The starting design was a 121-residue nanobody (VHH) directed at pantoate--beta-alanine ligase (AMP-forming) from an unclassified member of the Acidobacteriota. Every structure and binding outcome described here was computed, and none was measured.

Target sequence, possibly a single domain of the enzyme: MVCPPVREADGLALSSRNVYLNAEERKAAIVLYRALEATRSELAAGVRDALQLQAVLQRTLGAERRARVDYAEVVDAESFEPVMRVSKPCYVLLAVFIGKTRLIDNLYIEPQSPGSEDLVFHF

Starting nanobody sequence: QVQLVESGGGLVQAGGSLRLSCAASGFTSSDYDTAWYRQAPGKEREWVAAINSNGDLIRYADSVKGRFTISRDNAKNTVYLQMNSLKPEDTAVYYCNVDKDVGPYSEKDYWGQGTQVTVSA

Predicted starting complex, target first:
């Protein structure tokens, strides 16, 4: 089960793994949250194509030189299989090495009501 | 089944030393990170020290830096906390924690039962 994380004030998901980050890595770790926010911005602008969303994820994460992407996908919320287009409840799932530390994060996305083009985002 | 067992706690005079052990069993590999936490009565649990699976990443809380040393022996699946120059403020139950990936997108914390350390003036 994937739950929305509890977050520090700057968006970093709370995790016992955060103790392994040095000061520079702690600043770099915000890139996971920034990637989720960038994806939300694209979805809010009407983008639904998963390849375009993955490109946003990869571009945002790649701008942080301390980050190495292990996994970044948009998946169906029930099957956890990658989607081609956001239309039903889904997750953006991230696993990213910041230095030697593997951090995870997620964004849950669902229509405001069945069939609606309006989305609700759960950080 | 996964199990963490702390040992080595006890009563010691200020300035003394203790070595805590965290023995892990039930993990399918040694690729887990281990940390020590402590909790004094009426206080929140606080992080003390951490070591990653291969031992090349080690962190200490400022309050123990220079006095405590964390190490691991993967052949014994055991992590140690050498505590030197102990102070009454170090009195607490010490807990071992393992944070392990349980799937590509999820992690789980495992905790031991704790071992009491009491430092008398």
């Amino acid at each position: 089960m994937v739950c929305p994380p509890v977050r520090e004030a700057d968006g970093l998901a709370l995790s016992s793994r955060n103790v392994y980050l040095n000061a520079e890595e702690r600043k770099a770790a915000i890139v996971l949250y920034r990637a989720l926010e960038a994806t939300r911005s694209e979805l809010a602008a009407g983008v639904r194509d998963a390849l375009q969303l993955q490109a946003v994820l990869q571009r945002t994460l790649g701008a942080e030189r301390r980050a190495r992407v292990d996994y970044a996908e948009v998946v169906d919320a029930e099957s956890f299989e990658p989607v081609m287009r956001v239309s039903k409840p889904c997750y953006v799932l991230l696993a990213v090495f910041i230095g030697k530390t593997r951090l995870i994060d997620n964004l849950y996305i669902e229509p405001q009501s069945p069939g609606s083009e309006d989305l609700v985002f759960h950080f | 089944q996964v199990q963490l067992v702390e040992s080595g706690g006890g009563l010691v005079q200020a300035g003394g030393s203790l070595r805590l052990s965290c023995a892990a069993s039930g993990f399918t590999s040694s690729d887990y990170d281990t940390a020590w936490y402590r909790q004094a009565p009426g206080k929140e649990r606080e992080w003390v020290a951490a070591i990653n699976s291969n031992g090349d990443l080690i962190r200490y809380a400022d309050s123990v830096k220079g006095r405590f040393t964390i190490s691991r022996d993967n052949a014994k699946n055991t992590v140690y906390l050498q505590m030197n120059s102990l102070k009454p403020e170090d009195t607490a139950v010490y807990y071992c924690n393992v944070d392990k990936d349980v799937g590509p997108y999820s992690e789980k914390d495992y905790w031991g039962q704790g071992t009491q350390v009491t430092v008398s003036a």

Residues are numbered sequentially along each chain, without an antibody scheme. In the starting model, binder residues Asp33, Ala50, Leu57 and Arg59 surrounded the target's helical Tyr20, while framework Trp47 rested on target Val19. The acidic CDR3 residues Asp99, Asp101 and Glu107 all paired with target Arg17, and Tyr105 of the same loop lay against Tyr71 and Leu93 in the target's strands.

## Round 1: positions 100 and 105

Lys100→Leu and Tyr105→Arg replaced a binder lysine that only grazed target Arg17 and a tyrosine that touched target Leu93 and hydrogen-bonded to Tyr71. The pair was predicted to weaken binding. Arg105 lay against target Phe80 and Leu93 but left Tyr71, while Leu100 remained peripheral. Losing the ring was the likelier cause, although the changes were not separated.

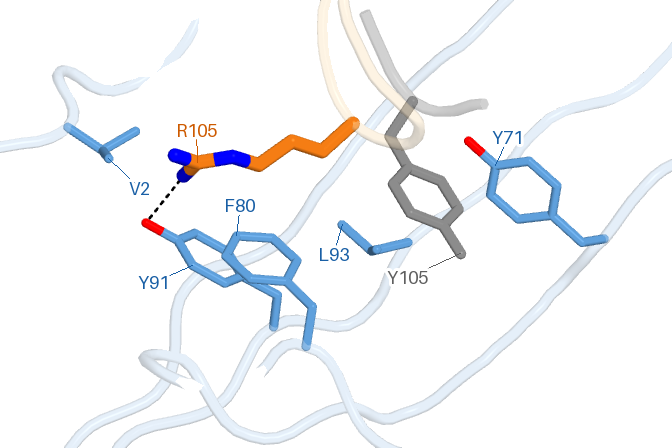
Tyr105→Arg, with the old side chain in gray, the new in orange, and target residues including Tyr71, Phe80 and Leu93 in blue. Only one of the repeated predictions is pictured each time, with dashes for its possible hydrogen bonds; the description keeps to bonds found in a majority of the models.

## Round 2: positions 34, 57 and 106

Thr34→Lys, Leu57→Ser and Ser106→Val came next. Binder Thr34 had bonded through its backbone to target Tyr20, Leu57 had leaned on that ring, and Ser106 had brushed target Ile104. Predicted binding weakened sharply, and the variant could not be placed reliably. Less nonpolar cover for Tyr20 was one possible reason.

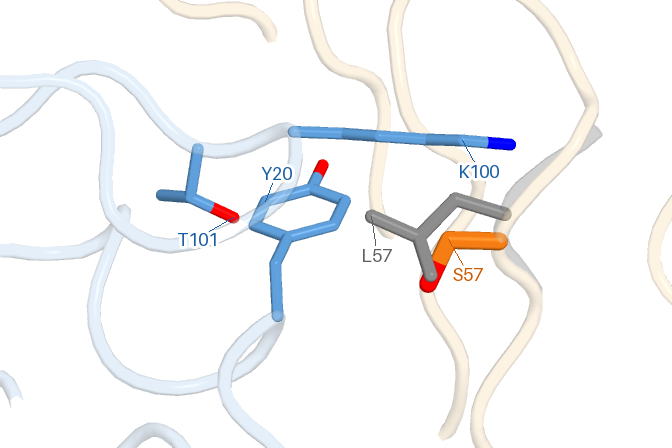
Leu57→Ser near target Tyr20, Lys100 and Thr101, with the variant superimposed on the earlier pose.

## Round 3: positions 35, 101 and 107

Ala35→Leu, Asp101→Trp and Glu107→Tyr enlarged an alanine at the edge of target Tyr20 and replaced two acids paired with target Arg17, one also with Arg102. The combination was predicted to weaken binding. No dependable pose emerged, so the loss of charge pairing remained a tentative explanation.

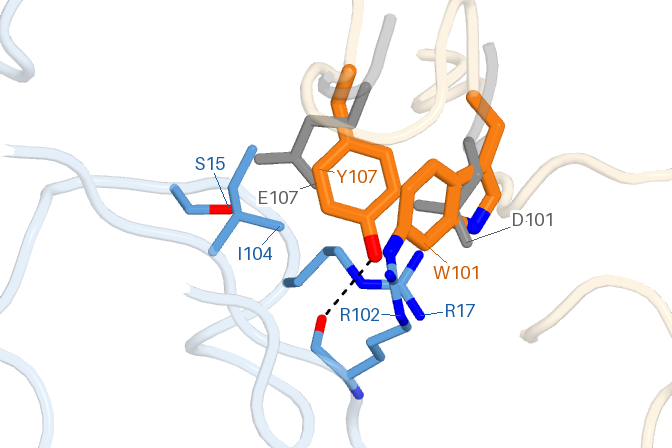
Glu107→Tyr and Asp101→Trp beside target Ser15, Arg17, Arg102 and Ile104.

## Round 4: positions 56 and 105

Asp56→Gly replaced the salt-bridge partner of target Lys100, and Tyr105→Met the ring lying on target Tyr71 and Leu93. Much weaker binding was predicted. The complex was too uncertain to read contacts from, and either change could have been responsible.

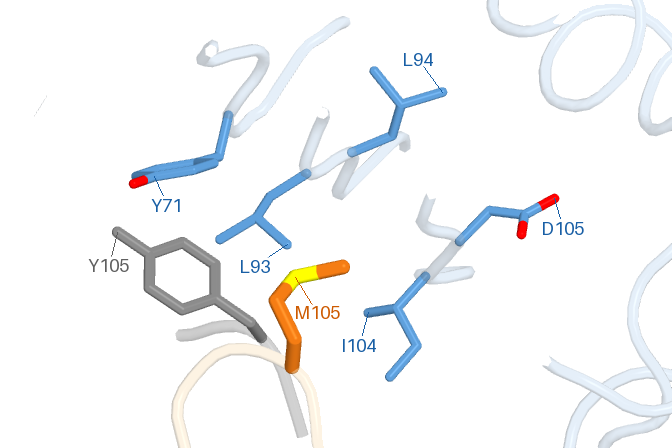
Tyr105→Met among target Tyr71, Leu93, Leu94, Ile104 and Asp105.

## Round 5: positions 50, 57 and 101

Ala50→Gly and Leu57→Ser altered two binder residues flanking target Tyr20, while Asp101→Glu lengthened the acid bridging target Arg17 and Arg102. Together they were predicted to weaken binding greatly. The binder's placement was again unresolved. Both variants containing Ser57 had fared badly, which suggested a role for the leucine without isolating it.

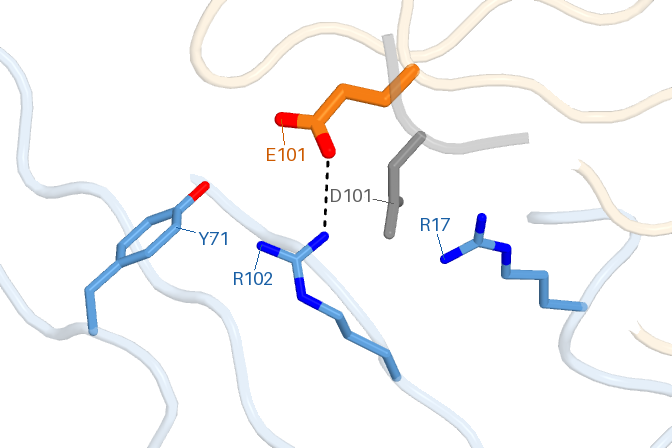
Asp101→Glu with target Arg17, Tyr71 and Arg102.

## Round 6: position 101

Asp101→Glu was then made alone, still on the starting design, where the aspartate paired with both target Arg17 and Arg102. This was predicted to weaken binding. Glu101 kept only the bridge to Arg102. Binder Asp33 picked up Arg17, but the Thr34 backbone lost its bond to target Tyr20. Since charge was conserved, the shorter acid probably fitted better between the arginines.

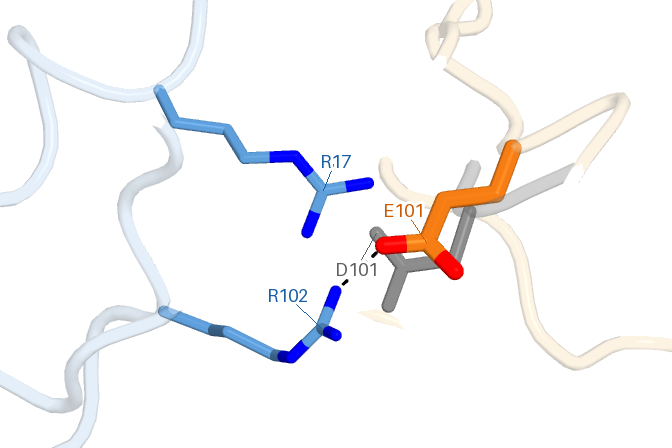
Asp101→Glu beside target Arg17 and Arg102.

## Round 7: positions 56 and 104

Asp56→Tyr and Pro104→Tyr placed aromatic rings where the binder had made a salt bridge to target Lys100 and a backbone hydrogen bond to target Arg102. Modelled binding weakened markedly, with no trustworthy pose. As in round 4, the acid facing Lys100 was gone, but its share of the loss was unknown.

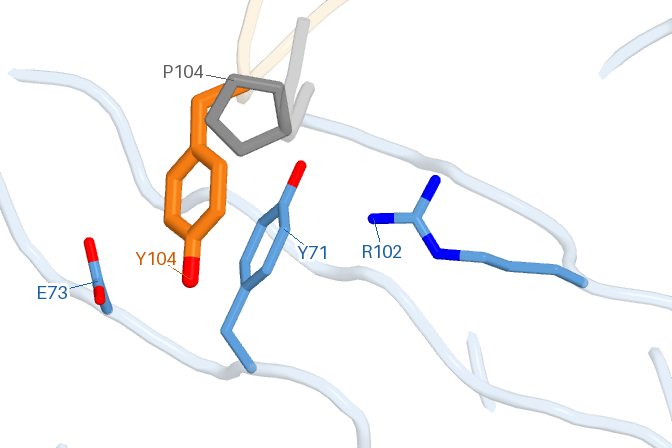
Pro104→Tyr near target Tyr71, Glu73 and Arg102.

## Round 8: positions 104 and 107

Pro104→Arg accompanied Glu107→Gln. The proline's backbone had bonded to target Arg102, and the glutamate had engaged target Ser15, Arg17 and Ile104. The pair was predicted to strengthen binding, and this variant became the current lead.

Arg104 formed a salt bridge with target Glu73, lay along Tyr71 and moved its backbone bond to that tyrosine. Binder Tyr105 also gained a hydrogen bond to Glu73. Gln107 still rested on target Arg17 and Ile104, without the salt bridge or the Ser15 bond. Recruiting Glu73 plausibly outweighed those losses, though neither change was tested alone.

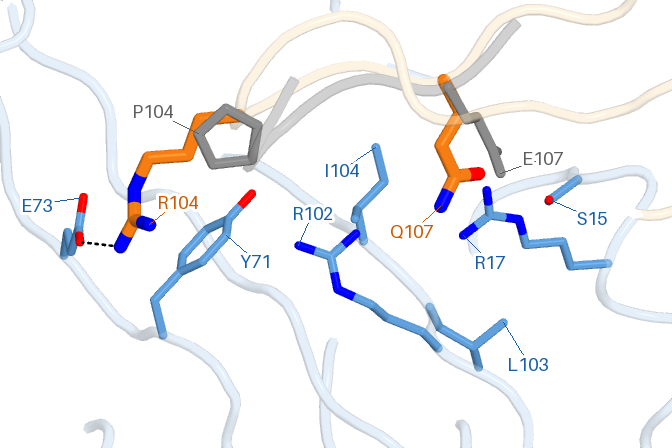
Glu107→Gln and Pro104→Arg with target residues including Arg17, Tyr71, Glu73 and Ile104.

## Round 9: positions 97 and 100

Asn97→Gly and Lys100→Arg altered two residues of the current lead that scarcely reached target Ser16 and Arg17, respectively. The prediction was for weaker binding. Gly97 made no consistent contact, and Arg100 stayed marginal. The contacts offered little explanation, although glycine may have loosened the base of CDR3.

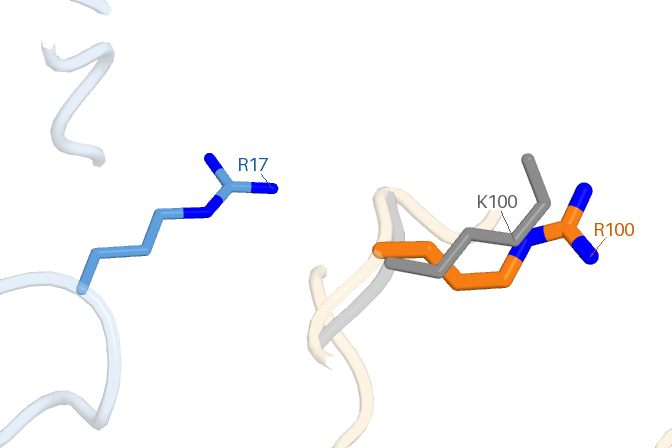
Binder Lys100→Arg near target Arg17.

## Round 10: positions 59 and 105

Arg59→Thr was combined with Tyr105→Phe. The arginine had bonded to the target backbone at Tyr20 and Leu21, and the tyrosine to target Glu73. Binding was predicted to weaken substantially. Thr59 bonded instead to the backbone of target Val19. Phe105 preserved the ring's packing, but neither it nor binder Arg104 held Glu73. Both the shorter reach at 59 and the missing hydroxyl may have contributed.

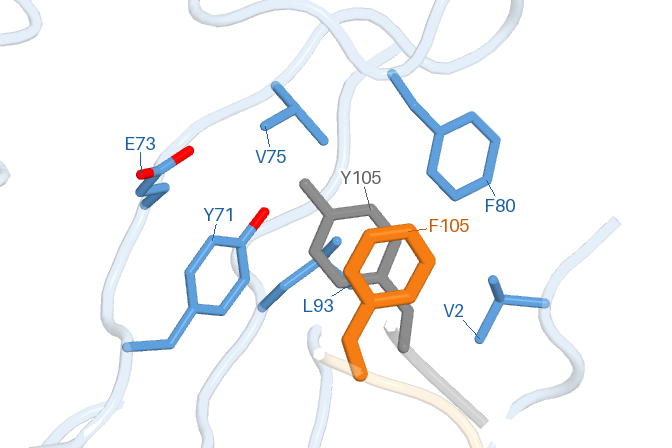
Tyr105→Phe with target residues including Tyr71, Glu73, Phe80 and Leu93.

## Round 11: position 33

Asp33→Tyr replaced a CDR1 acid that rested against target Tyr20. This single change was predicted to strengthen binding greatly and joined Arg104 and Gln107 in the current lead.

Tyr33 lay against both target Arg17 and Tyr20 and hydrogen-bonded to the backbone of Arg102. Binder Gln107 also bonded to that backbone, and Thr34 regained its bond to target Tyr20. The tyrosine probably suited the site because its ring offered a broad face to the helix residues while its hydroxyl reached the neighbouring strand.

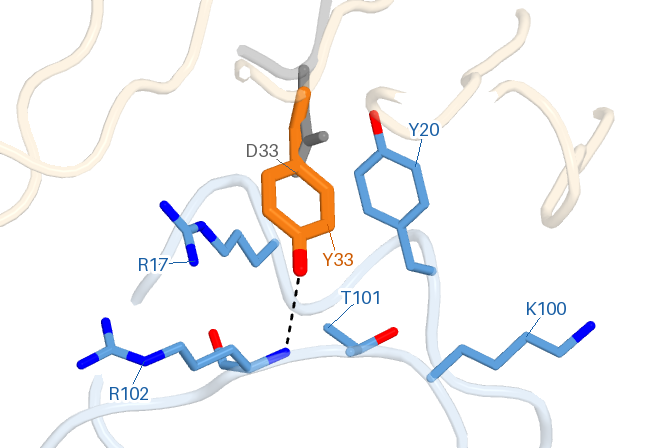
Asp33→Tyr among target Arg17, Tyr20, Lys100, Thr101 and Arg102.

## Round 12: positions 35 and 104

Ala35→Met and Arg104→Val replaced an alanine that just reached target Tyr20 and the arginine engaging target Tyr71 and Glu73. A large weakening of binding was predicted. Met35 added contact with target Ser16 and Tyr20, but Val104 could not form the salt bridge, and binder Tyr105 left Tyr71 and Glu73. Disruption around Glu73 was a likely cause, though crowding by the methionine could not be excluded.

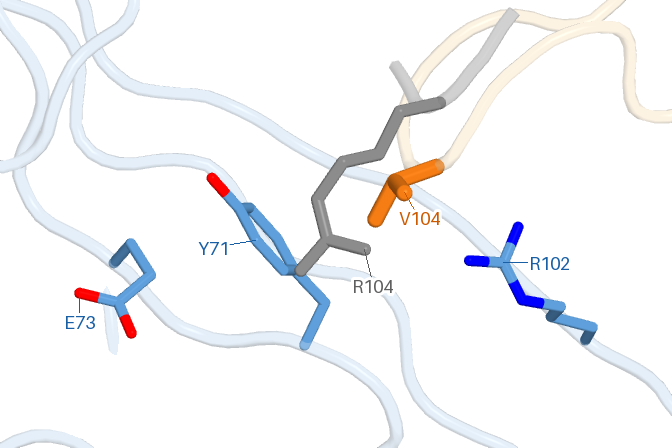
Arg104→Val beside target Tyr71, Glu73 and Arg102.

## Round 13: positions 101, 105 and 107

Asp101→Glu, Tyr105→Phe and Gln107→Tyr altered the binder's partners for, respectively, target Arg17 and Arg102, Glu73, and the Arg102 backbone. The set was predicted to weaken binding severely. Both new rings made broad contact, but Glu101 lost target Arg17, Phe105 lost Glu73, and Tyr107 bonded to the backbone of target Ile104 instead. Extra packing apparently did not compensate for the original polar links.

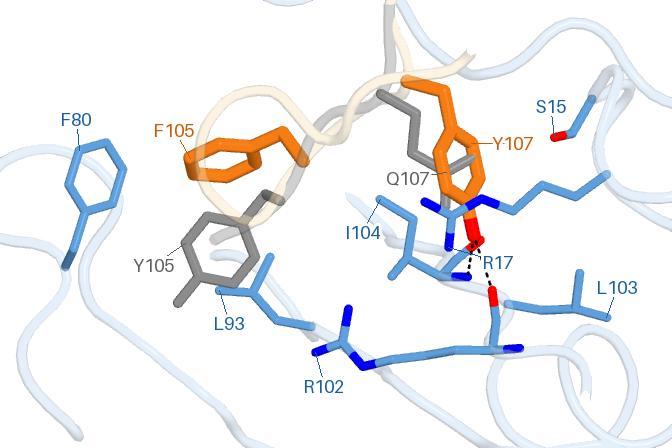
Tyr105→Phe and Gln107→Tyr near target Arg17, Phe80, Leu93 and Ile104, with the old binder superimposed on the new pose.

## Round 14: position 99

Asp99→Ser shortened a binder residue that hydrogen-bonded to target Ser16 and formed a salt bridge with Arg17. Predicted binding was essentially unchanged, and the current lead kept its aspartate. Ser99 hydrogen-bonded to target Arg17, suggesting that a neutral polar group sufficed here, perhaps because binder Asp101 still supplied a countercharge.

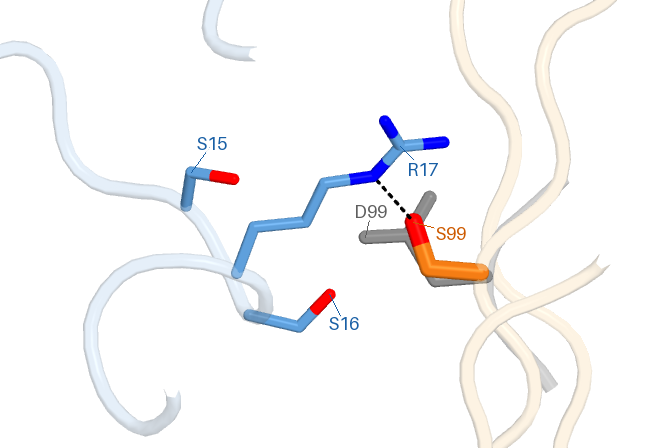
Asp99→Ser beside target Ser15, Ser16 and Arg17.

## Round 15: position 105

Tyr105→Met, now made alone, replaced the ring that sat on target Tyr71, Phe80 and Leu93 and bonded to Glu73. Binding was predicted to weaken. The methionine touched target Val2, Phe80, Tyr91, Leu93 and Asn106 but gave up Tyr71 and Glu73. Nonpolar contact alone seemed a poor substitute for a ring bearing a hydroxyl.

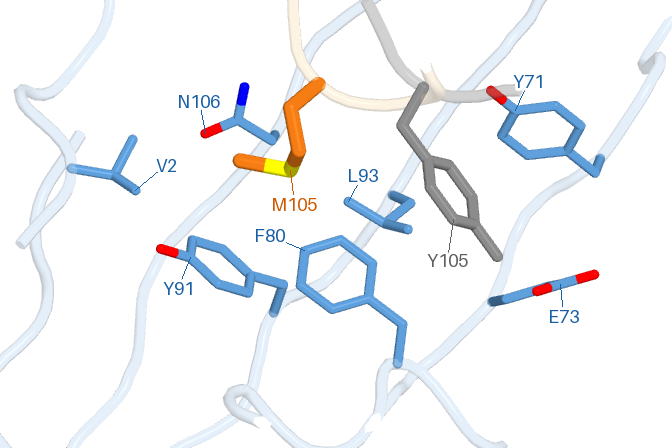
Tyr105→Met with target residues including Tyr71, Glu73, Phe80 and Leu93.

## Round 16: position 104

Arg104→Ser put a small polar residue in place of the arginine that lay on target Tyr71 and paired with Glu73. The change weakened predicted binding. Ser104 still touched Tyr71, but its backbone bonded to target Arg102, and both the salt bridge and binder Tyr105's bond to Glu73 disappeared. This supported the inference that the arginine supplied a useful charge and helped position its neighbour.

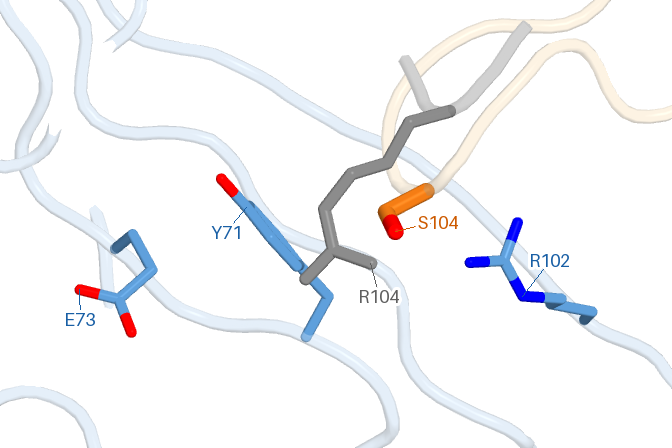
Arg104→Ser near target Tyr71, Glu73 and Arg102.

## Round 17: positions 97, 99 and 106

Asn97→Gln, Asp99→Ser and Ser106→Asn were made together. Binder Asn97 had skimmed target Ser16, Asp99 had engaged target Ser16 and Arg17, and Ser106 had brushed target Met1 and Ile104. The combination was predicted to strengthen binding, and all three changes were kept.

Gln97 hydrogen-bonded to target Ser16 and Ser99 to target Arg17, while binder Asn106 remained peripheral. Because Asp99→Ser alone had been neutral, the gain seemed to need at least one other change. Plausibly, the longer glutamine supplied the Ser16 bond that the aspartate had made.

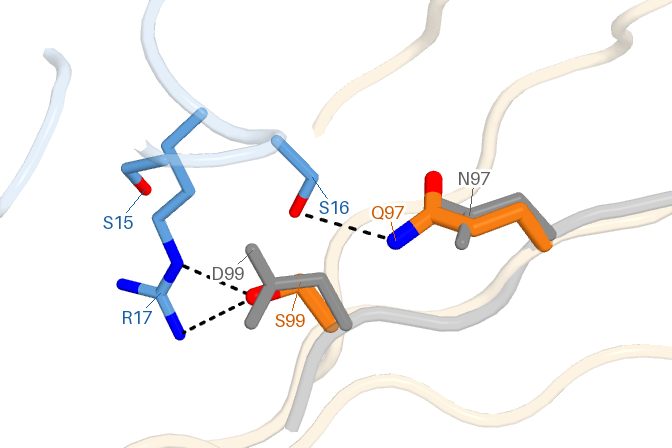
Asp99→Ser and Asn97→Gln beside target Ser15, Ser16 and Arg17.

## The final design and the target's preferences

The round 17 design was the best overall, with a confidently modelled interface and much stronger predicted binding than the start. It carried Asp33→Tyr, Asn97→Gln, Asp99→Ser, Pro104→Arg, Ser106→Asn and Glu107→Gln.

Final nanobody sequence: QVQLVESGGGLVQAGGSLRLSCAASGFTSSDYYTAWYRQAPGKEREWVAAINSNGDLIRYADSVKGRFTISRDNAKNTVYLQMNSLKPEDTAVYYCQVSKDVGRYNQKDYWGQGTQVTVSA

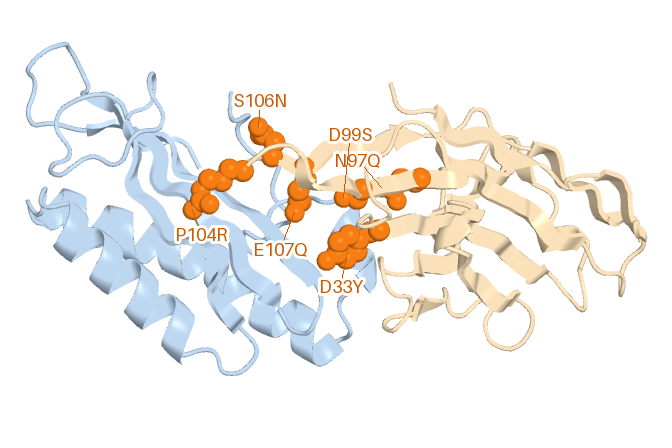
The whole final complex, with the target in pale blue, the binder in pale orange and side chains that differ from the start as orange spheres.

At the target helix, the predictions favored tyrosine at binder position 33, spanning target Arg17, Tyr20 and the Arg102 backbone. Binder Ala50, Leu57 and Arg59 completed the enclosure of Tyr20, and Asp56 paired with target Lys100. Variants replacing these four fared poorly, although each carried other changes too. The target arginines were best served by a short acid at binder position 101, whereas neutral polar residues sufficed at 99 and 107, with glutamine at 97 reaching target Ser16.

On the target strands, the predictions favored binder Arg104 and Tyr105, a long cation and a hydroxyl-bearing ring that jointly engaged target Tyr71 and Glu73. They disfavored lengthening the acid at 101, shortening the side chain at 104, and exchanging the tyrosine at 105 for nonpolar packing alone.